The target is a type II toxin-antitoxin system PemK/MazF family toxin.

Target sequence: MKGDIVFVRFPYTDMTNAKPRPALVLHEEKDEVVLAYISSRVPIVPTKTDVLVLRSDSFFEATGLKRDSVIKLSVLATLKKWFIEGLFGEADGTLRHEINTKLALCYRL

Starting minibinder sequence: SEEEQRVFAQILIDDLLDFADELIEKTGSKIAKELAKELEKLKEKGSGYKEVFSFLKNFKGIDFIENELKKKKGETARFLVSFIKEAKAQ

Modelled complex:
Amino acid sequence: MKGDIVFVRFPYTDMTNAKPRPALVLHEEKDEVVLAYISSRVPIVPTKTDVLVLRSDSFFEATGLKRDSVIKLSVLATLKKWFIEGLFGEADGTLRHEINTKLALCYRL
Amino acid sequence: SEEEQRVFAQILIDDLLDFADELIEKTGSKIAKELAKELEKLKEKGSGYKEVFSFLKNFKGIDFIENELKKKKGETARFLVSFIKEAKAQ
């Protein structure tokens, strides 16, 4: 589901039992999703492709995240839907507006 | 795929940075400070897993980092040890 924050074990060869990580669903196909990585390492100086999701933000609660985080819109992967292990929450309208603004900066030709 | 491996590499960098920060705080380790400095460079470049594995293979303090990781409990620590071992084997 687009706009959902999910948790995923990102695959790498035979090392697929790592702890699942949060990710934002940007796009959904029948069998696949495009995900943006969410890191708990909040940068001091965010890049143009970083969207901060801080515990102080009004939209934080809807995300289901537990810590100050950053959505890395430059760090994307396409995965099969069965790599999704669960739902954290979702980006609400305020957060979606910021994400869409940053997506336009990154990917508008 | 390369994009999956790139995301995986960024997760690996973040986990190694978290560990390096812990070592710096607990012990003031100069090796951990150097590790953190180099990992931040790799992160800023958006480095893929091959670049991260090559770095880990060639990092002079890698045996020290591996040994400190082995002292930690938890899935993340075991996972990081596995990556270091794999990088050293290549």

All structures and binding effects here are computed predictions, with no experimental measurements behind them.

## Candidate 1

Under E4W, F79L and F83M, predicted binding is preserved. Trp4, on binder helix 1, keeps glutamate's contact with target Leu79 and adds Pro11 and Tyr12. On helix 5, both replacements touch target Tyr12, but packing on Met15 and Ala18 is lost. Gains and losses may cancel. The starting design remains the current lead.

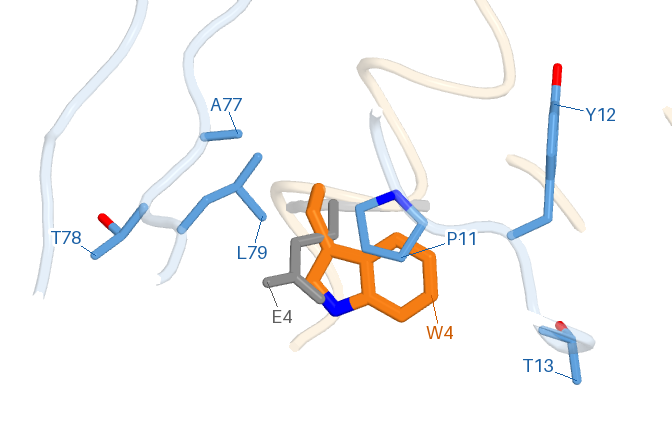
E4W near target Pro11, Tyr12 and Leu79, with the old side chain gray, the new one orange and target residues blue. Dashes in these pictures mark polar contacts in a single prediction; some don't hold up in repeat predictions, and the text doesn't count them.

## Candidate 2

V7A with D21A seems to hurt predicted binding badly. Binder Val7 sits against a hydrophobic patch of target Phe10, Tyr37, Val75, Leu76 and Ala77, while binder Asp21 pairs with target Arg41. Alanine would offer less packing and no charge, but the variant cannot be placed reliably on the target, so its contacts are unknown. Both changes are dropped.

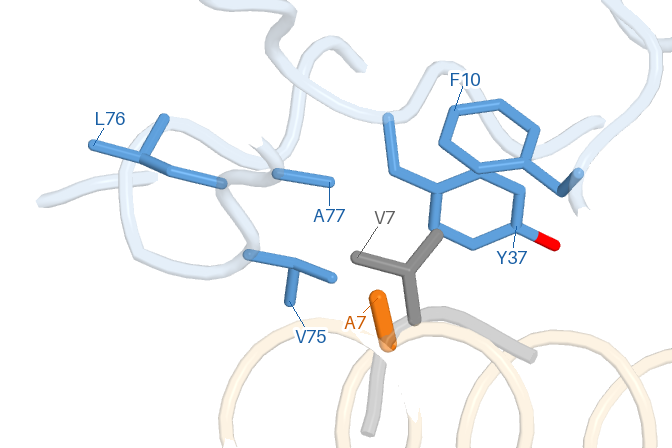
V7A among target Phe10, Tyr37 and Val75.

## Candidate 3

As a result of E4L and F8I, predicted affinity increases. Binder Leu4 retains target Leu79 and adds Phe10 and Pro11. Binder Ile8 reaches target Phe10 as well as the Tyr12 that phenylalanine touched. Covering Phe10 with aliphatic side chains plausibly outweighs binder Val7's lost contact with target Ala77, though neither change is isolated. This becomes the current lead.

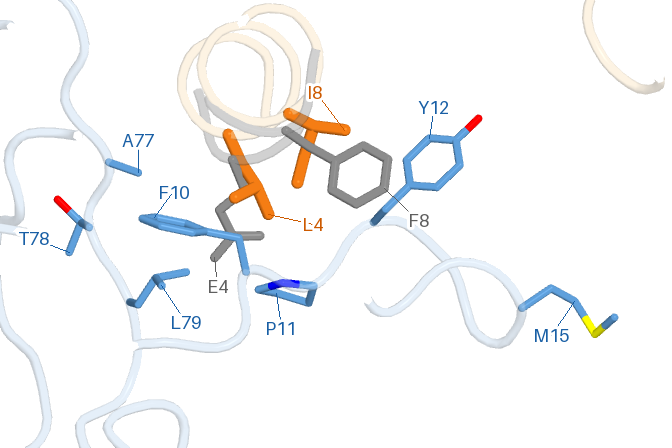
E4L and F8I beside target Phe10, Pro11, Tyr12 and Leu79.

## Candidate 4

When Q10A and D18L go into the binder, modelled affinity falls. Binder Gln10 spans target Tyr37 and Val75, whereas alanine reaches only Tyr37. Binder Leu18 lies against target Arg41 but cannot form aspartate's salt bridge, and binder Asp14 stops packing on that arginine. Either change could be responsible, and neither is kept.

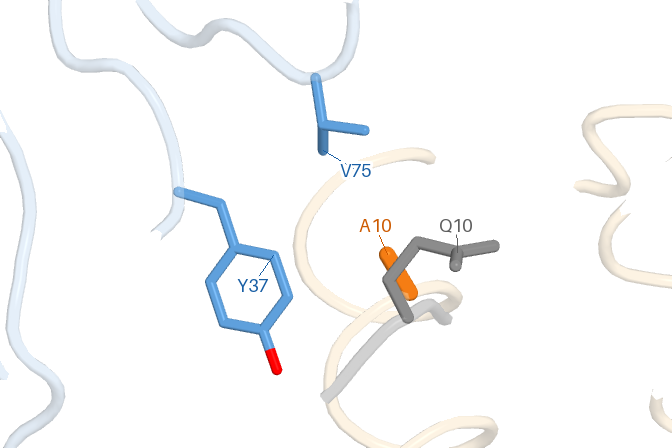
Q10A beside target Tyr37 and Val75.

## Candidate 5

Under L4A, E40K and E86N, computed affinity hardly moves. Binder Ala4 keeps only target Pro11. Binder Lys40 gives up a salt bridge to target Arg41, and binder Asn86 loses a hydrogen bond to target Tyr12. Meanwhile, binder Val7 gains packing on target Tyr37, Leu76 and Ala77, which may compensate. Leucine at position 4 appears dispensable in this combination. The current lead stays.

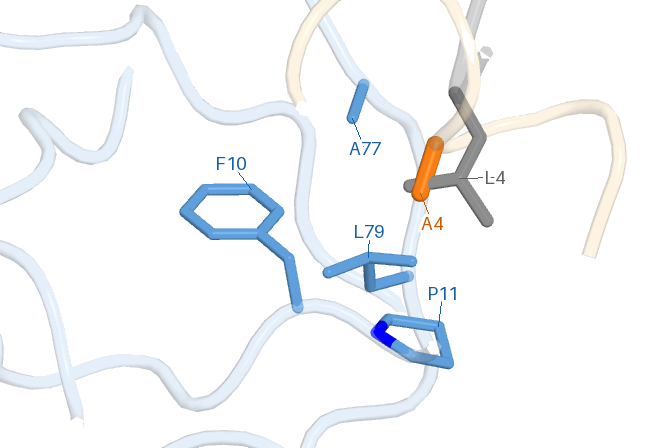
L4A near target Phe10, Pro11 and Leu79.

## Candidate 6

When V7W and D15E enter the current lead, predicted binding declines. Binder Glu15 preserves the salt bridge to target Arg21. Binder Trp7 adds target Ala23, Tyr37 and Ala77 to valine's contacts, while binder Tyr49 stops packing on target Tyr12. The bulky ring may shift how the binder sits, though the longer acid could also matter. The pair is set aside.

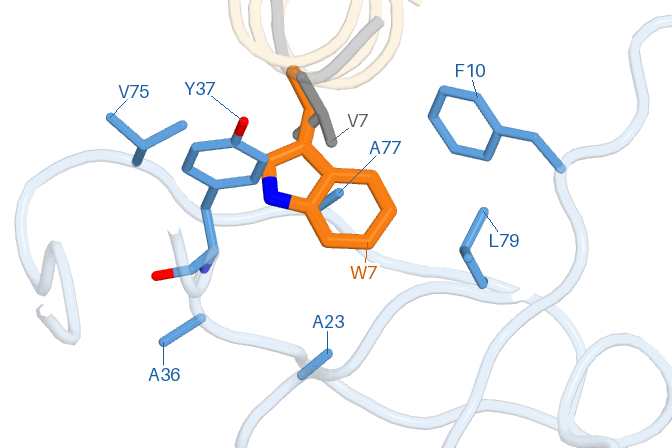
V7W among target Phe10, Ala23, Tyr37, Val75 and Ala77.

## Candidate 7

Under R6Y, D14H and E86L, modelled binding is severely impaired. No dependable arrangement of the complex emerges, leaving only the old contacts as clues. Binder Asp14 hydrogen-bonds to target Tyr37 and Ser39, binder Glu86 does so to target Tyr12, and binder Arg6 only grazes the surface. Disrupting Asp14's polar network is a plausible but unproven cause. Nothing carries forward.

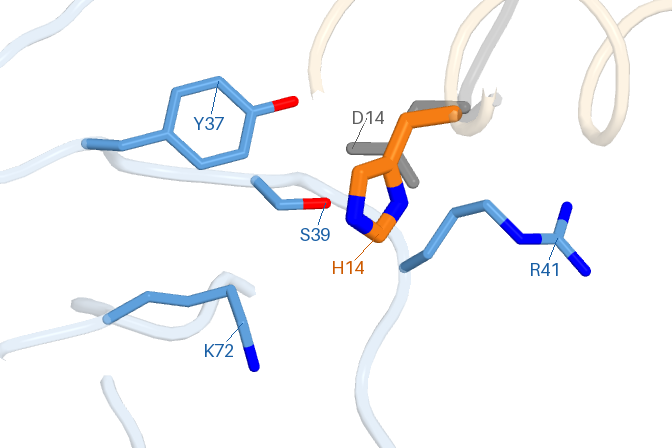
D14H near target Tyr37, Ser39 and Arg41.

## Candidate 8

Y49L seems to help predicted binding. On binder helix 3, Tyr49 both packs against and hydrogen-bonds to target Tyr12. Leucine keeps only the packing, suggesting that a smaller nonpolar neighbor suits this ring and that the hydrogen bond adds little. This single change gives the new current lead.

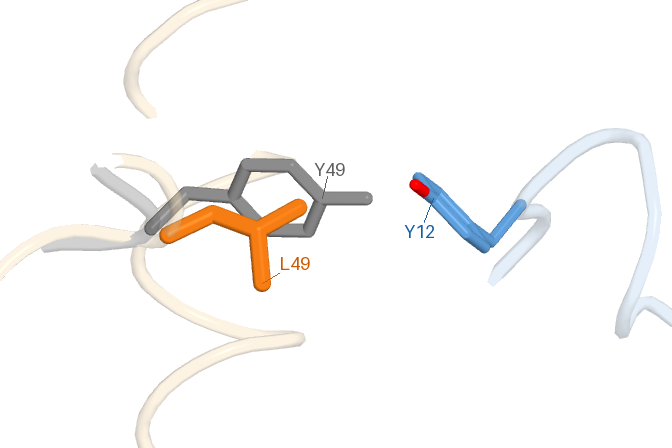
Y49L beside target Tyr12.

## Candidate 9

As a result of E75Y and E86Q, expected affinity decreases sharply. Binder position 75 trades a salt bridge with target Arg9 for a glancing contact with Asn17. Binder position 86 leaves target Met15 and only brushes Tyr12. Both changes remove a negative charge from helix 5, and the lost ion pair is a likely contributor. The current lead is retained.

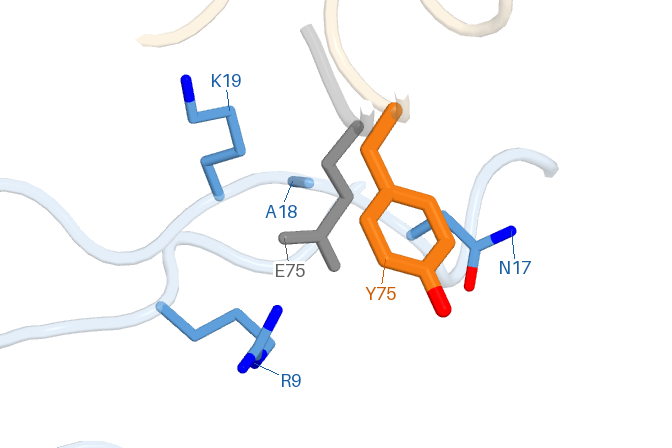
E75Y near target Arg9 and Asn17.

## Candidate 10

With E3G, K43D and F83M in the binder, predicted affinity rises. Binder Lys43 sits near the similarly charged target Arg41, so aspartate may relieve repulsion without making a lasting contact itself. Binder Gly3 largely lets go of target Ala77, and binder Met83 keeps target Tyr12 but loses Met15.

Helix 1 contacts also rearrange: Arg6, Val7 and Gln10 gain target Val75, Tyr37 and Lys72 respectively, while binder Leu4 and Gln10 lose target Leu79 and Val75. Credit cannot be divided, and all three changes join the current lead.

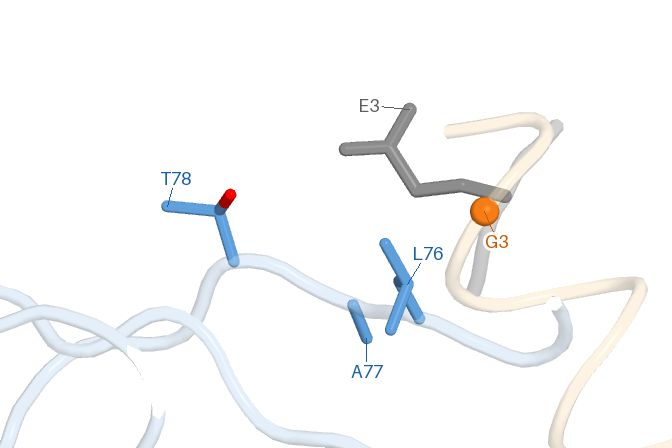
E3G beside target Leu76, Ala77 and Thr78.

## Candidate 11

Under L4F and F79Y, computed affinity moves downward. Binder Phe4 keeps target Pro11 but exchanges Phe10 for Leu79. Binder Tyr79 settles against target Asn17 and Ala18, where phenylalanine made little contact. Losing target Phe10 may matter, but candidate 5 tolerates that loss, so the contacts do not fully explain the result. Neither change is adopted.

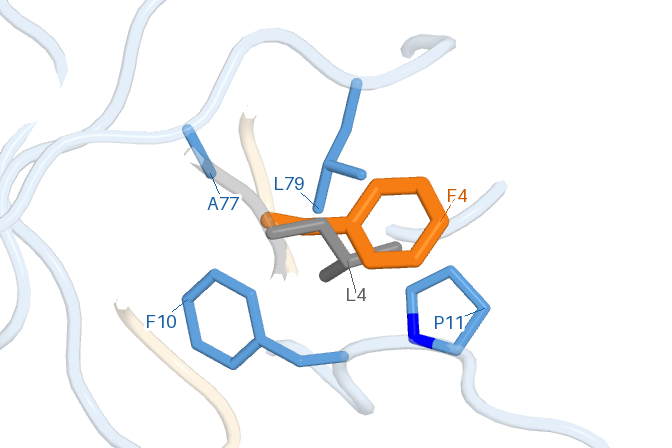
L4F near target Phe10, Pro11 and Leu79.

## Candidate 12

When G3I, V7Y and L17E are introduced, predicted binding declines steeply. Binder Ile3 stays at the fringe, and binder Glu17 adds a salt bridge to leucine's packing on target Arg41. Binder Tyr7 spreads onto target Ala36, Leu76 and Ala77, while binder Leu4 loses target Pro11. As with tryptophan, a large ring at position 7 may displace packing elsewhere. The current lead stands.

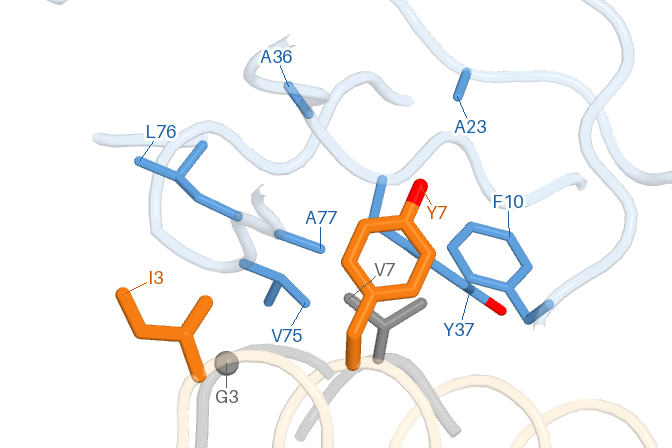
V7Y and G3I near target Phe10, Tyr37, Leu76 and Ala77.

## Candidate 13

Under I11W alone, modelled binding is greatly impaired. Binder Ile11 fits between target Phe10, Arg21 and Tyr37. Tryptophan keeps the latter two and extends to Ala18 and Lys19, but both it and binder Ile8 lose target Phe10. The indole is probably too large for this site, so isoleucine stays.

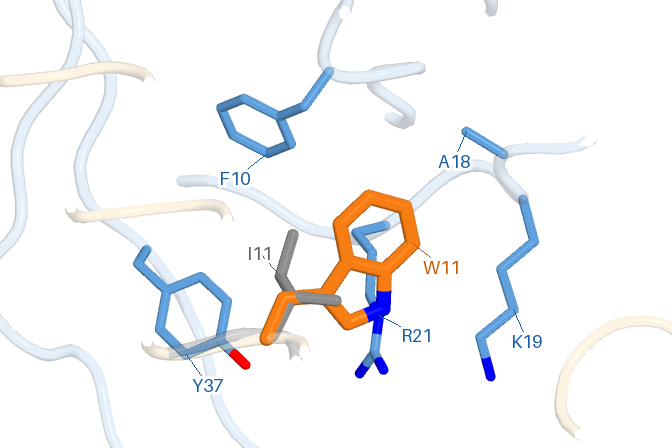
I11W among target Phe10, Ala18, Lys19, Arg21 and Tyr37.

## Candidate 14

L17E, R78K and M83Y together seem to hurt predicted binding. Binder Glu17 again gains a salt bridge to target Arg41. Binder Lys78 skims target Asn17, where arginine had no stable partner, and binder Tyr83 rests on target Tyr12 as methionine does. These contacts reveal no clear cause, and the changes are discarded.

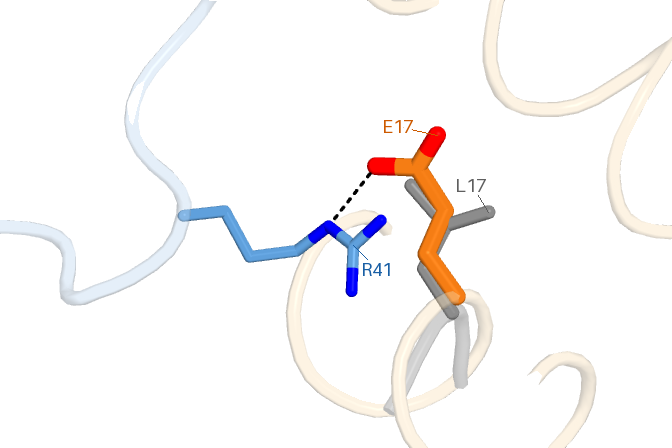
L17E beside target Arg41.

## Candidate 15

As a result of G3Q, D18G and E86G, computed affinity decreases markedly. Binder Gln3 remains peripheral. The glycines erase binder Asp18's salt bridge and packing with target Arg41, along with binder Glu86's contact with target Tyr12. Glycine may also loosen the helices, and binder Arg6 and Val7 both lose some packing. The current lead is unchanged.

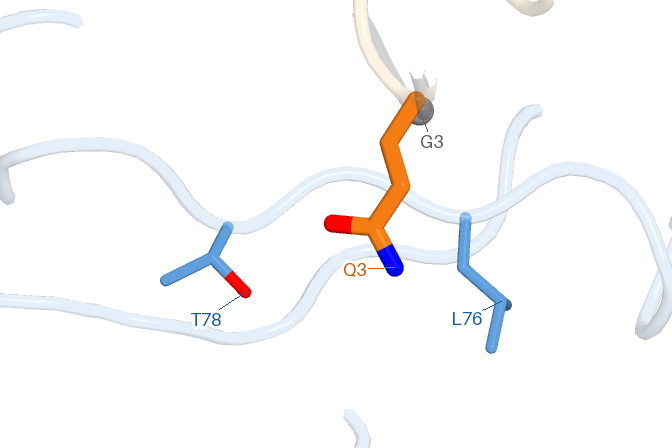
G3Q near target Leu76 and Thr78.

## Candidate 16

When V7F and L17A go into the binder, predicted affinity falls. Binder Ala17 still touches target Arg41. Binder Phe7 reaches beyond valine to target Leu35, Ala36, Leu76 and Ala77, but binder Ile8 loses target Phe10. This again suggests crowding at position 7, although the shorter side chain at 17 may contribute. Neither is kept.

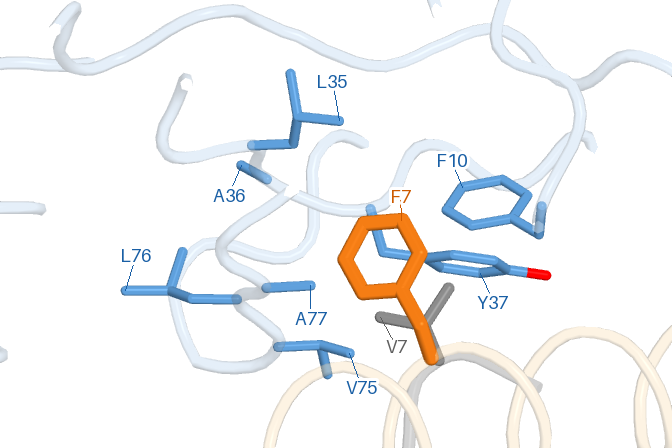
V7F among target Phe10, Leu35, Tyr37 and Val75.

## What the predictions favor

Candidate 10 is the best overall, with far better predicted binding than the start. It carries E3G, E4L, F8I, K43D, Y49L and F83M.

Final sequence: SEGLQRVIAQILIDDLLDFADELIEKTGSKIAKELAKELEKLDEKGSGLKEVFSFLKNFKGIDFIENELKKKKGETARFLVSMIKEAKAQ

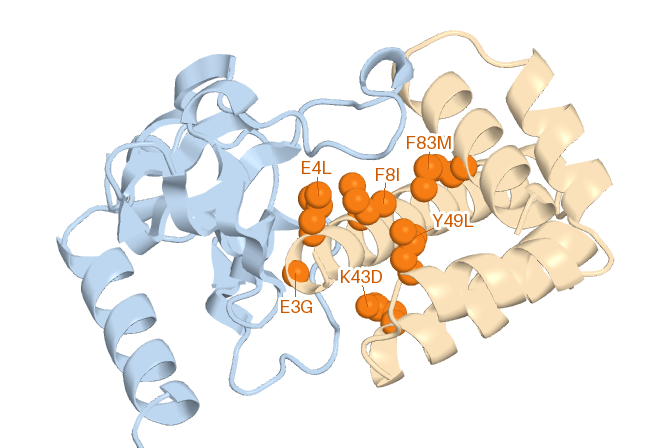
The final complex, with the target pale blue, the binder pale orange and side chains that differ from the start as orange spheres.

Helix 1 carries most of the interface. The predictions favor aliphatic side chains at binder Leu4, Val7, Ile8 and Ile11 around target Phe10, with binder Gln10 lying against target Tyr37. Beside target Tyr12, leucine is preferred to tyrosine at binder position 49, and binder Phe53, Met83 and Glu86 surround the same ring.

They also favor keeping the binder's established acids: Asp14 at target Tyr37 and Ser39, Asp15 at target Arg21, Asp18 and Asp21 at target Arg41, and Glu75 at target Arg9. Near that Arg41, the best design keeps binder Leu17 and has no positive charge at position 43.

The predictions argue against stripping out those acids, placing tryptophan at 11, or replacing Val7 with alanine or an aromatic ring, though only the position 11 change is tested alone. Extra contacts from a bulky residue do not by themselves mean better predicted binding.